Nanobody design against a PAS domain-containing protein from Alphaproteobacteria

Target sequence, possibly one domain of the full protein: MSLKRSFRAELELSQSVIDSLPEAVAVFSPAGRLVVSNNAYAALWGSDPSTMLGEMFLSEASRDWQDQCTPSPVWDDLRDFATRRHDRAEWTVDLTLLDGRGLRCRVTPLAGGATLCAFSVQGAALPADDAAQAVRAH

Starting nanobody: QVQLVESGGGLVQAGGSLRLSCVVSGSIFDVFLMGWYRQAPGKQRELVAAILGDVLTSYVDSVKGRFTISKDNAKKTVYLQMNSLKPEDTADYFCNLLIFGDGFGAVWGQGTQVTVSS

Predicted structure:
């Protein structure tokens, strides 16, 4: 299985570069399967897909995200977008985490029907859980 | 099957510029990561630049500010613009695609040589 091992080694080398991105990144295949995530993703959502049993799908991941945000209609829109084959254009939405931080979500269609989700934290949590934000100071 | 053809390499003086192209042919692909790698004689192949989606890019520190990765989806082409070239940039440059499908696949081109003279 040298091709699979070579691909895995190549992905691991590229992972360190992707982990340098400040955005929390998740990429889903056209079938909705999570195929890429980075360290910022795990830090934001509190789970690391590489340690999960089985495959993670966008429907499951987005429910975990939804449970950590104030109510929004965006989650149904995201799940619909991920299964759409045509007329897919990039969009953004601003969300609020339950800890009060602002969160910008960018959803980008990729060639072949894959979906890129990128999350950027927009502010400090109120009442400023300074322990959670102190990582930035280091 | 998917095939990659790199072009644009050559001999250039230090401080000069080259633009590498990687043309993707074959069936439509589910690509999440496109990248350029290089390999100098006696060294391991290293990632130079990668692009995820249309906008998320990453670069090895030694080329930041000098190299730019981009793509043209209509032409199925990935570019590496190399400015302010240095002798240490001399290497074979390879285009790489990571493709979804049943499992994962990596597709490599044959490479294009870049030689930077001092």
């Amino acid at each position: 299985m040298s091709l699979k091992r070579s691909f895995r080694a190549e992905l691991e080398l590229s992972q360190s570069v992707i982990d340098s991105l400040p955005e929390a990144v998740a990429v889903f295949s056209p079938a909705g399967r999570l195929v890429v995530s980075n360290n910022a993703y795990a830090a934001l959502w509190g789970s690391d897909p590489s340690t999960m049993l089985g495959e993670m799908f966008l429907s499951e991941a987005s429910r975990d995200w939804q449970d950590q945000c104030t109510p929004s209609p965006v989650w149904d829109d995201l799940r619909d977008f991920a299964t759409r084959r045509h007329d897919r254009a990039e969009w953004t939405v601003d969300l609020t985490l339950l800890d009060g931080r602002g969160l910008r979500c960018r959803v980008t269609p990729l060639a072949g029907g894959a979906t890129l989700c990128a999350f950027s934290v927009q502010g400090a949590a109120l009442p400023a859980d300074d322990a959670a934000q102190a990582v930035r100071a280091h | 099957q998917v095939q990659l053809v790199e072009s644009g390499g050559g001999l250039v003086q230090a401080g000069g510029s080259l633009r590498l192209s990687c043309v993707v042919s074959g069936s439509i692909f589910d690509v999440f990561l496109m990248g350029w790698y290089r390999q100098a004689p006696g060294k391991q192949r290293e990632l130079v630049a990668a692009i995820l989606g249309d906008v998320l890019t990453s670069y090895v520190d030694s080329v930041k500010g000098r190299f730019t990765i981009s793509k043209d989806n209509a032409k199925k082409t990935v570019y590496l613009q190399m400015n302010s070239l240095k002798p240490e940039d001399t290497a074979d440059y390879f285009c790489n695609l990571l493709i979804f499908g049943d499992g994962f696949g990596a597709v490599w081109g044959q490479g294009t040589q870049v030689t930077v003279s001092s």

The site lay across a target helix spanning roughly E10 to S20, neighbouring strands that carried V25, V27, V35, V36 and R106, and loops that included S29, P30, E90, A111 and G112. All structures and binding outcomes here were predicted by computer, and none was measured in an assay. Residues are numbered sequentially along each chain, not by an antibody scheme. Each round made replacements in the parent, the best design up to then. The first parent was the starting nanobody, which had no reliable modelled position on the target.

In round 1 the binder was given F104L, and was predicted to bind no differently. The replacement put a smaller, aliphatic side chain into CDR3, but the binder was no more convincingly placed than before. The parent stayed.

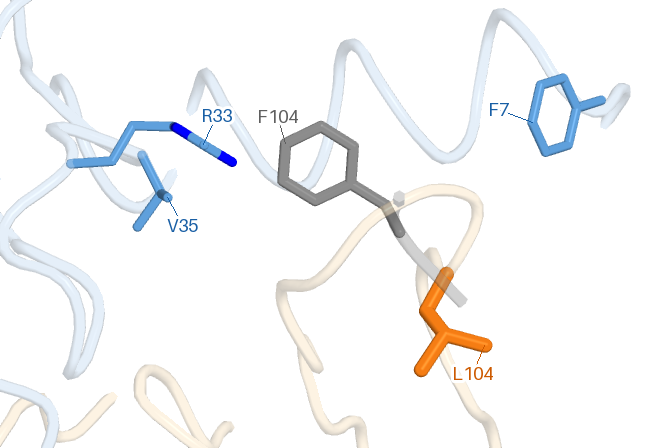
F104L near target F7, R33 and V35, with the old side chain gray, the new one orange and target residues blue. These views use one predicted model apiece and draw its polar contacts as dashes; the text counts only contacts that most of the models share.

Round 2 introduced F104H, and predicted binding stayed about the same. A polar ring at this CDR3 position also left the docking uncertain, so there were no dependable contacts to compare, and it was not kept.

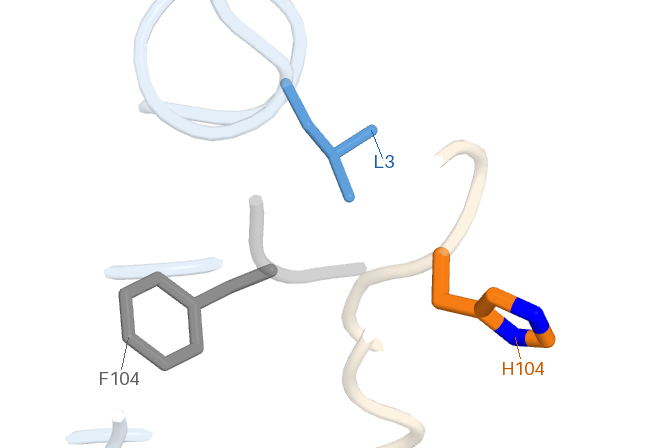
F104H near target L3, with the old binder laid onto the new pose.

Carrying L33I in CDR1 and L52I in CDR2, the round 3 binder was essentially unchanged in predicted binding. Both replacements preserved size and hydrophobicity while moving the branch point closer to the backbone. The binder still found no settled position, and both leucines remained.

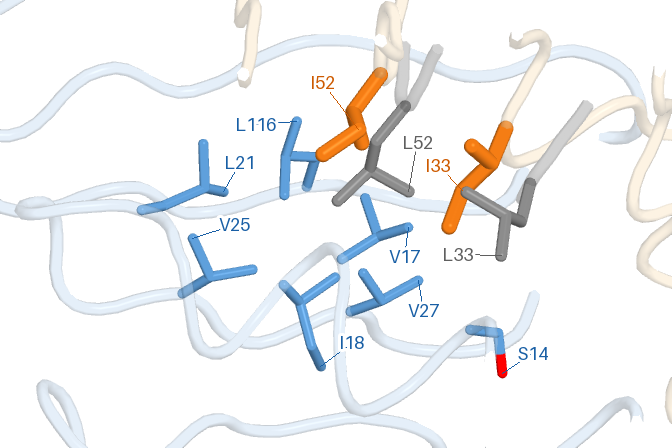
L33I and L52I with target S14, V17, I18, L21, V25, V27 and L116.

The complex bearing L56F and S58T, in round 4, was likely no tighter or looser than the parent's. Adding an aromatic ring and a methyl group to CDR2 did not resolve how the binder sat, and neither was retained.

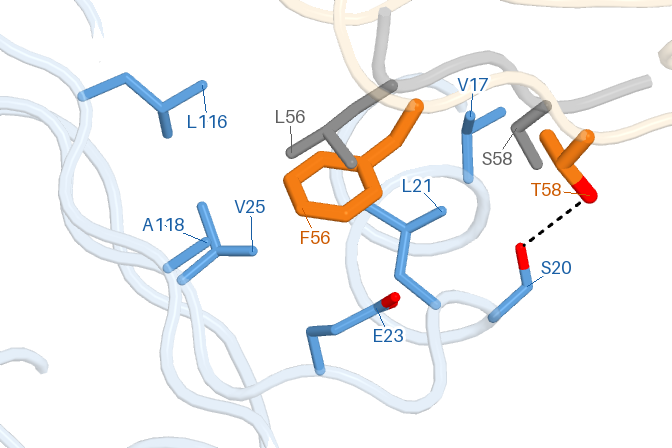
L56F and S58T with target V17, S20, L21, E23, V25, L116 and A118.

Under D30Y and F104I, in round 5, predicted binding was about level with the parent's. This model did show contacts: Y30 in CDR1 lay against target P30, A111 and G112 and hydrogen-bonded to the G112 backbone, while I104 made no lasting contact. These brought no clear advantage, and the parent was unchanged.

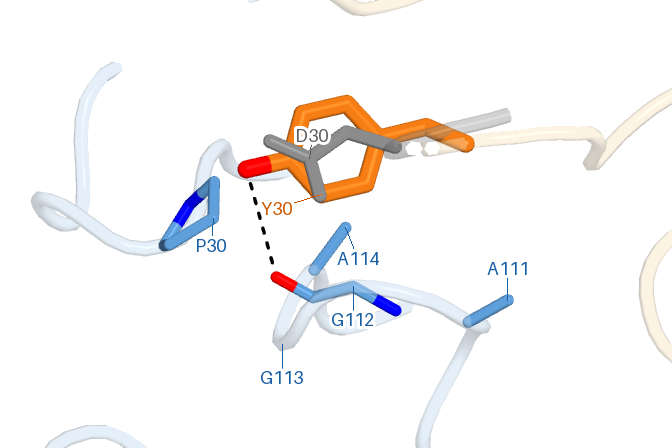
D30Y with target P30, A111, G112, G113 and A114.

For F29L, in round 6, the prediction was no real change in affinity. The binder lacked a trustworthy placement with either ring or branched chain at this CDR1 position, so the tie said little about its preferences. F29 stayed.

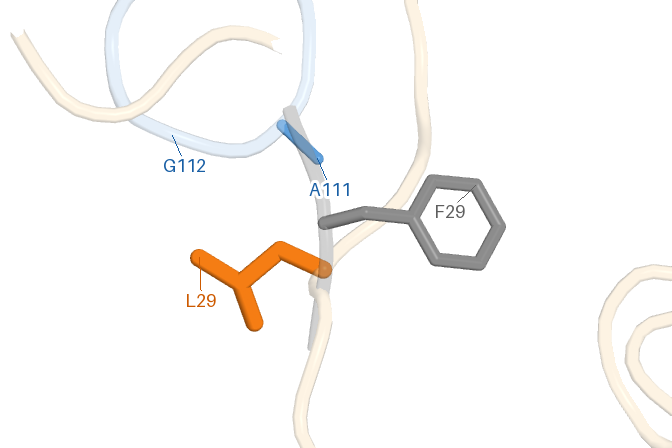
F29L near target A111 and G112, with the old binder laid onto the new pose.

Given F29Q in round 7, the binder was expected to bind much as before. A polar amide in place of the ring left the docking just as doubtful, and the starting sequence remained the parent.

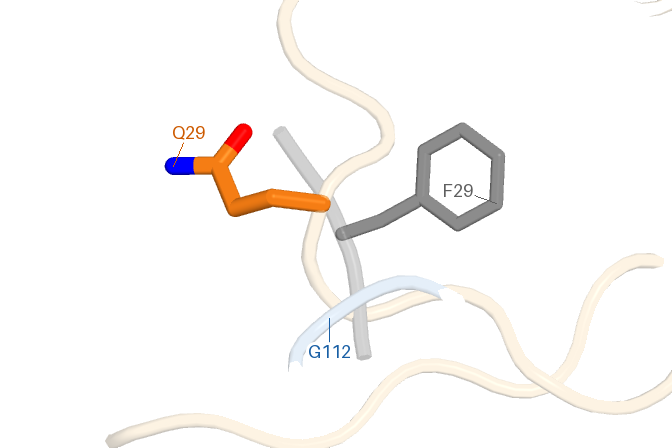
F29Q near target G112.

Round 8 introduced D30N and D54S, and predicted binding improved greatly. The binder now took up a defined position. In CDR1, N30 hydrogen-bonded to the backbone of target P109, and its own backbone paired with that of target A111. In CDR2, S54 hydrogen-bonded to target E90.

Both replacements removed a negative charge. Asparagine can donate a hydrogen bond to a backbone carbonyl, which charged aspartate cannot, and serine can donate to a glutamate that aspartate would repel. Either could plausibly have helped, but neither was tested alone. This design became the parent.

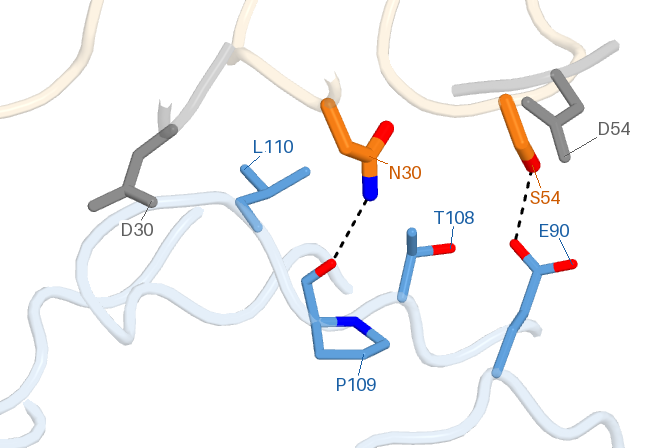
D30N and D54S with target E90, T108, P109 and L110, the old binder laid onto the new pose.

Carrying S58E and A106T, the round 9 binder was severely impaired in predicted binding and lost its defined position. In the parent, S58 in CDR2 had hydrogen-bonded to target S20, and A106 in CDR3 had just brushed target F7 and E10. A long, charged glutamate may have fitted poorly where a small hydroxyl met the helix, though the threonine could also have contributed. Both were discarded.

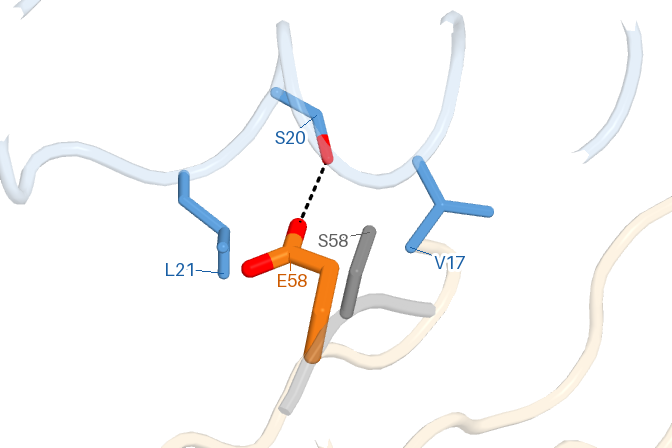
S58E with target V17, S20 and L21.

The complex bearing N30F and T57Y, in round 10, was likely far looser than the parent's, and could no longer be modelled with confidence. Phenylalanine lacked the hydrogen-bonding side chain that N30 had offered to the target backbone around P109. Tyrosine put a large ring in CDR2 where T57 had only grazed target L21. Lost bonding and crowding were both possible causes, and the parent stayed.

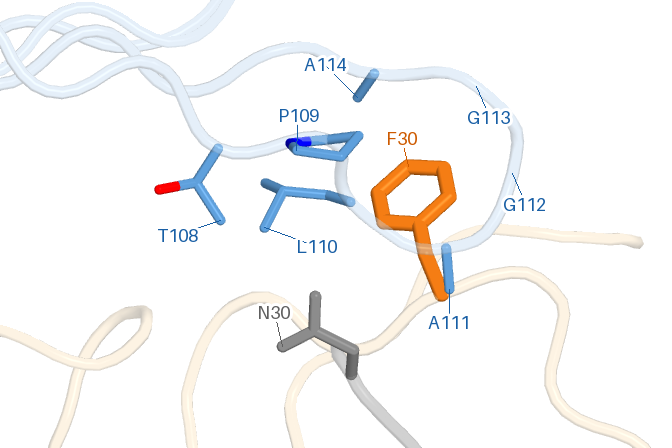
N30F with target T108 through A114, the variant laid onto the earlier design's pose.

Under F32I, in round 11, predicted binding improved. F32 in CDR1 had rested on target I18, V27 and V36, whereas I32 rested only on V36. Elsewhere, however, binder N30 gained packing against target G112, binder L33 against target S14, and binder F104 against target V35. The smaller side chain probably still suited this hydrophobic patch while letting its neighbours settle closer. F32I was carried forward.

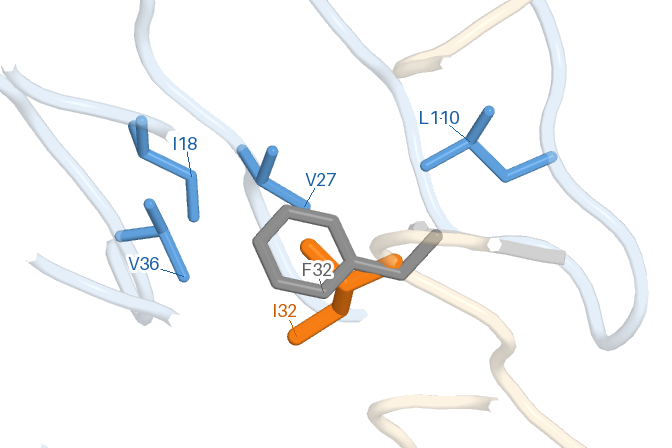
F32I with target I18, V27, V36 and L110.

For F29L, in round 12, the prediction was a loss of affinity. F29 had only skimmed target A111 and G112, and L29 actually sat more firmly against G112, but binder F104 lost its packing on target V35. The ring may have mattered more for shaping CDR1 and seating the binder than for touching the target. F29 was kept.

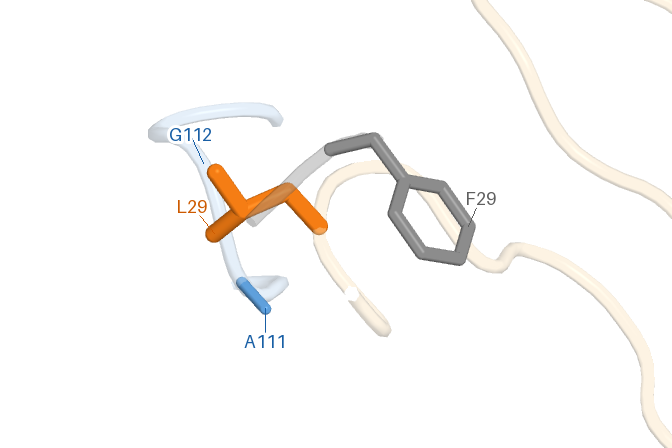
F29L with target A111 and G112.

Given G105R in round 13, the binder was predicted to bind better. G105 in CDR3 had made only slight contact with target F7, and R105 had no persistent partner on the target. Binder F100 also lost its packing on target S29, and binder W108 its hydrogen bond to target E10. The contacts therefore did not explain the gain. Replacing glycine may have restrained the loop, but that was conjecture. This design became the parent.

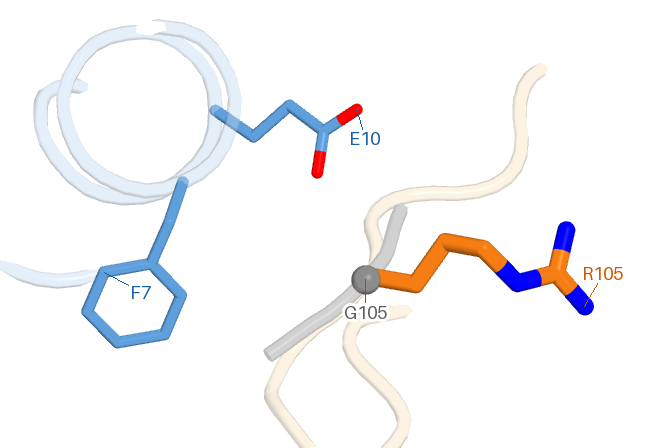
G105R near target F7 and E10.

Round 14 introduced R105H and A106N, and predicted binding stayed about the same. Like the arginine, H105 did not engage the target steadily. A106 had packed against target E10, whereas N106 hydrogen-bonded to target S14, and binder N30 lost its hydrogen bond to the target G113 backbone. The new bond may simply have offset what was lost. The parent kept R105 and A106.

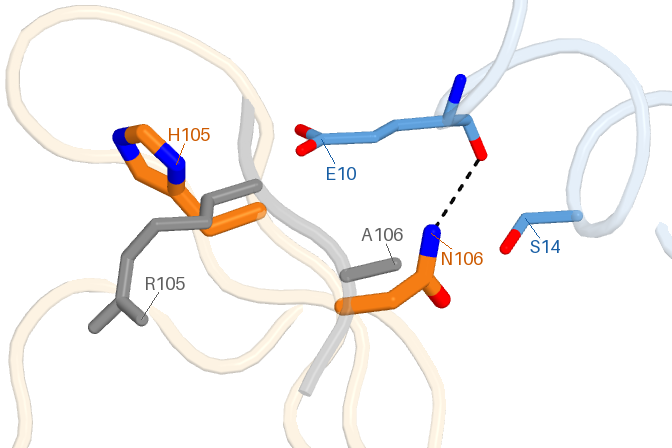
R105H and A106N with target E10 and S14.

Carrying T57Y and F100E, the round 15 binder was badly impaired in predicted binding, with no credible docking left. F100 in CDR3 had covered target V35, a nonpolar surface ill suited to a carboxylate. T57 had again been only lightly against target L21. T57Y had now featured in both this collapse and that of round 10, which made it suspect, but each time its partner replacement offered another explanation. Neither replacement was kept.

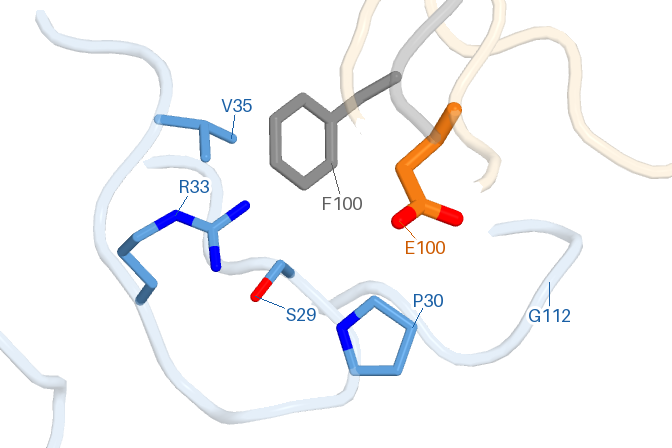
F100E with target S29, P30, R33, V35 and G112.

The complex bearing F29L, made in round 16 on the parent containing R105, was likely looser than the parent's. F29 had brushed target A111, and L29 brushed A111 and G112. Next door, binder N30 lost its packing on target G112 and its hydrogen bonds to the backbone of G113 and A114. As in round 12, the lost contacts belonged to another residue, supporting the inference that F29 helped position a docked binder. F29 stayed.

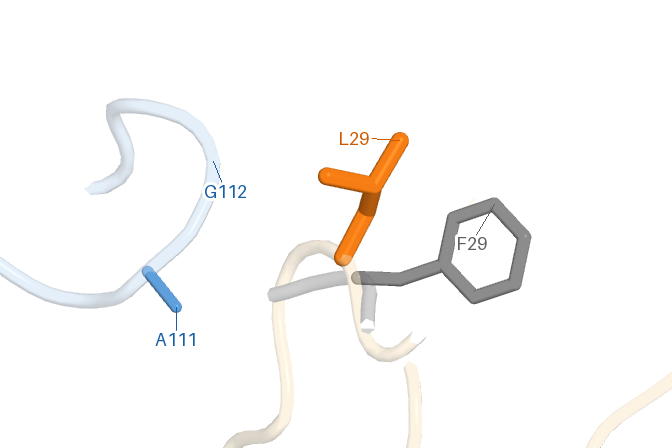
F29L beside target A111 and G112.

Under L52V and F104L, in round 17, predicted binding improved. In CDR2, L52 had packed against target L21, V25 and L116, while V52 met I18 and L21. In CDR3, F104 had spread over target F7, L11, V35 and V36, while L104 kept only V36. Binder N30 gained packing on target L110 and a hydrogen bond to the G112 backbone, and binder F100 regained target S29.

As with F32I, trimming hydrophobic side chains may have let the rest of the interface fit more closely. The credit could not be divided, since L52V was never tried alone and F104L alone had made no difference in the poorly docked starting binder. Both were carried forward.

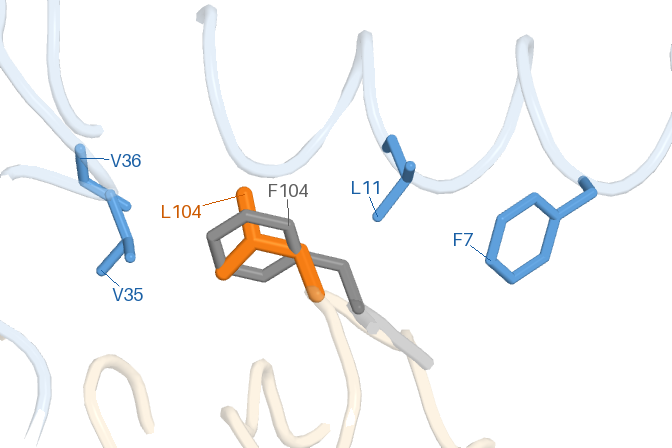
F104L with target F7, L11, V35 and V36.

The round 17 design was the best overall, combining D30N, F32I, L52V, D54S, F104L and G105R. It was predicted to bind far better than the starting nanobody, and its interface was modelled with confidence.

Final nanobody: QVQLVESGGGLVQAGGSLRLSCVVSGSIFNVILMGWYRQAPGKQRELVAAIVGSVLTSYVDSVKGRFTISKDNAKKTVYLQMNSLKPEDTADYFCNLLIFGDGLRAVWGQGTQVTVSS

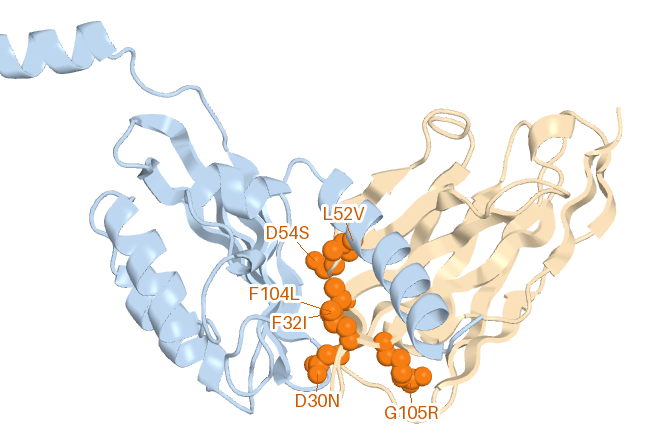
The whole final complex, with the target pale blue, the binder pale orange and side chains that differ from the start as orange spheres.

The predictions favored neutral hydrogen-bonding side chains at the polar parts of this site. Binder N30 ended up against target L110, G112 and A114, bonding to the backbone of G112, G113 and A114. Binder S54 bonded to target E90, and binder S58 to target S20.

Between these, the models favored hydrophobic side chains of moderate size: binder I32 on target V27, L33 on S14, V17 and I18, V52 on I18 and L21, and L104 on V36. The ring of binder F100 covered target S29, P30 and V35. Binder Y37, L47, L98, A106 and W108 lined the target helix from E10 to V17, while binder V55 met target R106 and binder L56 met target L21 and E23. Away from close contact, the predictions favored keeping binder F29 and having arginine rather than glycine at 105.

The clearest replacement to avoid was F29L, which weakened predicted binding in both docked parents. The models also argued against acidic side chains at binder positions 30, 54, 58 and 100, and against large rings at 30 and 57, although all of that evidence came from paired replacements. Overall they favored a close fit across the interface over the widest reach of any single side chain.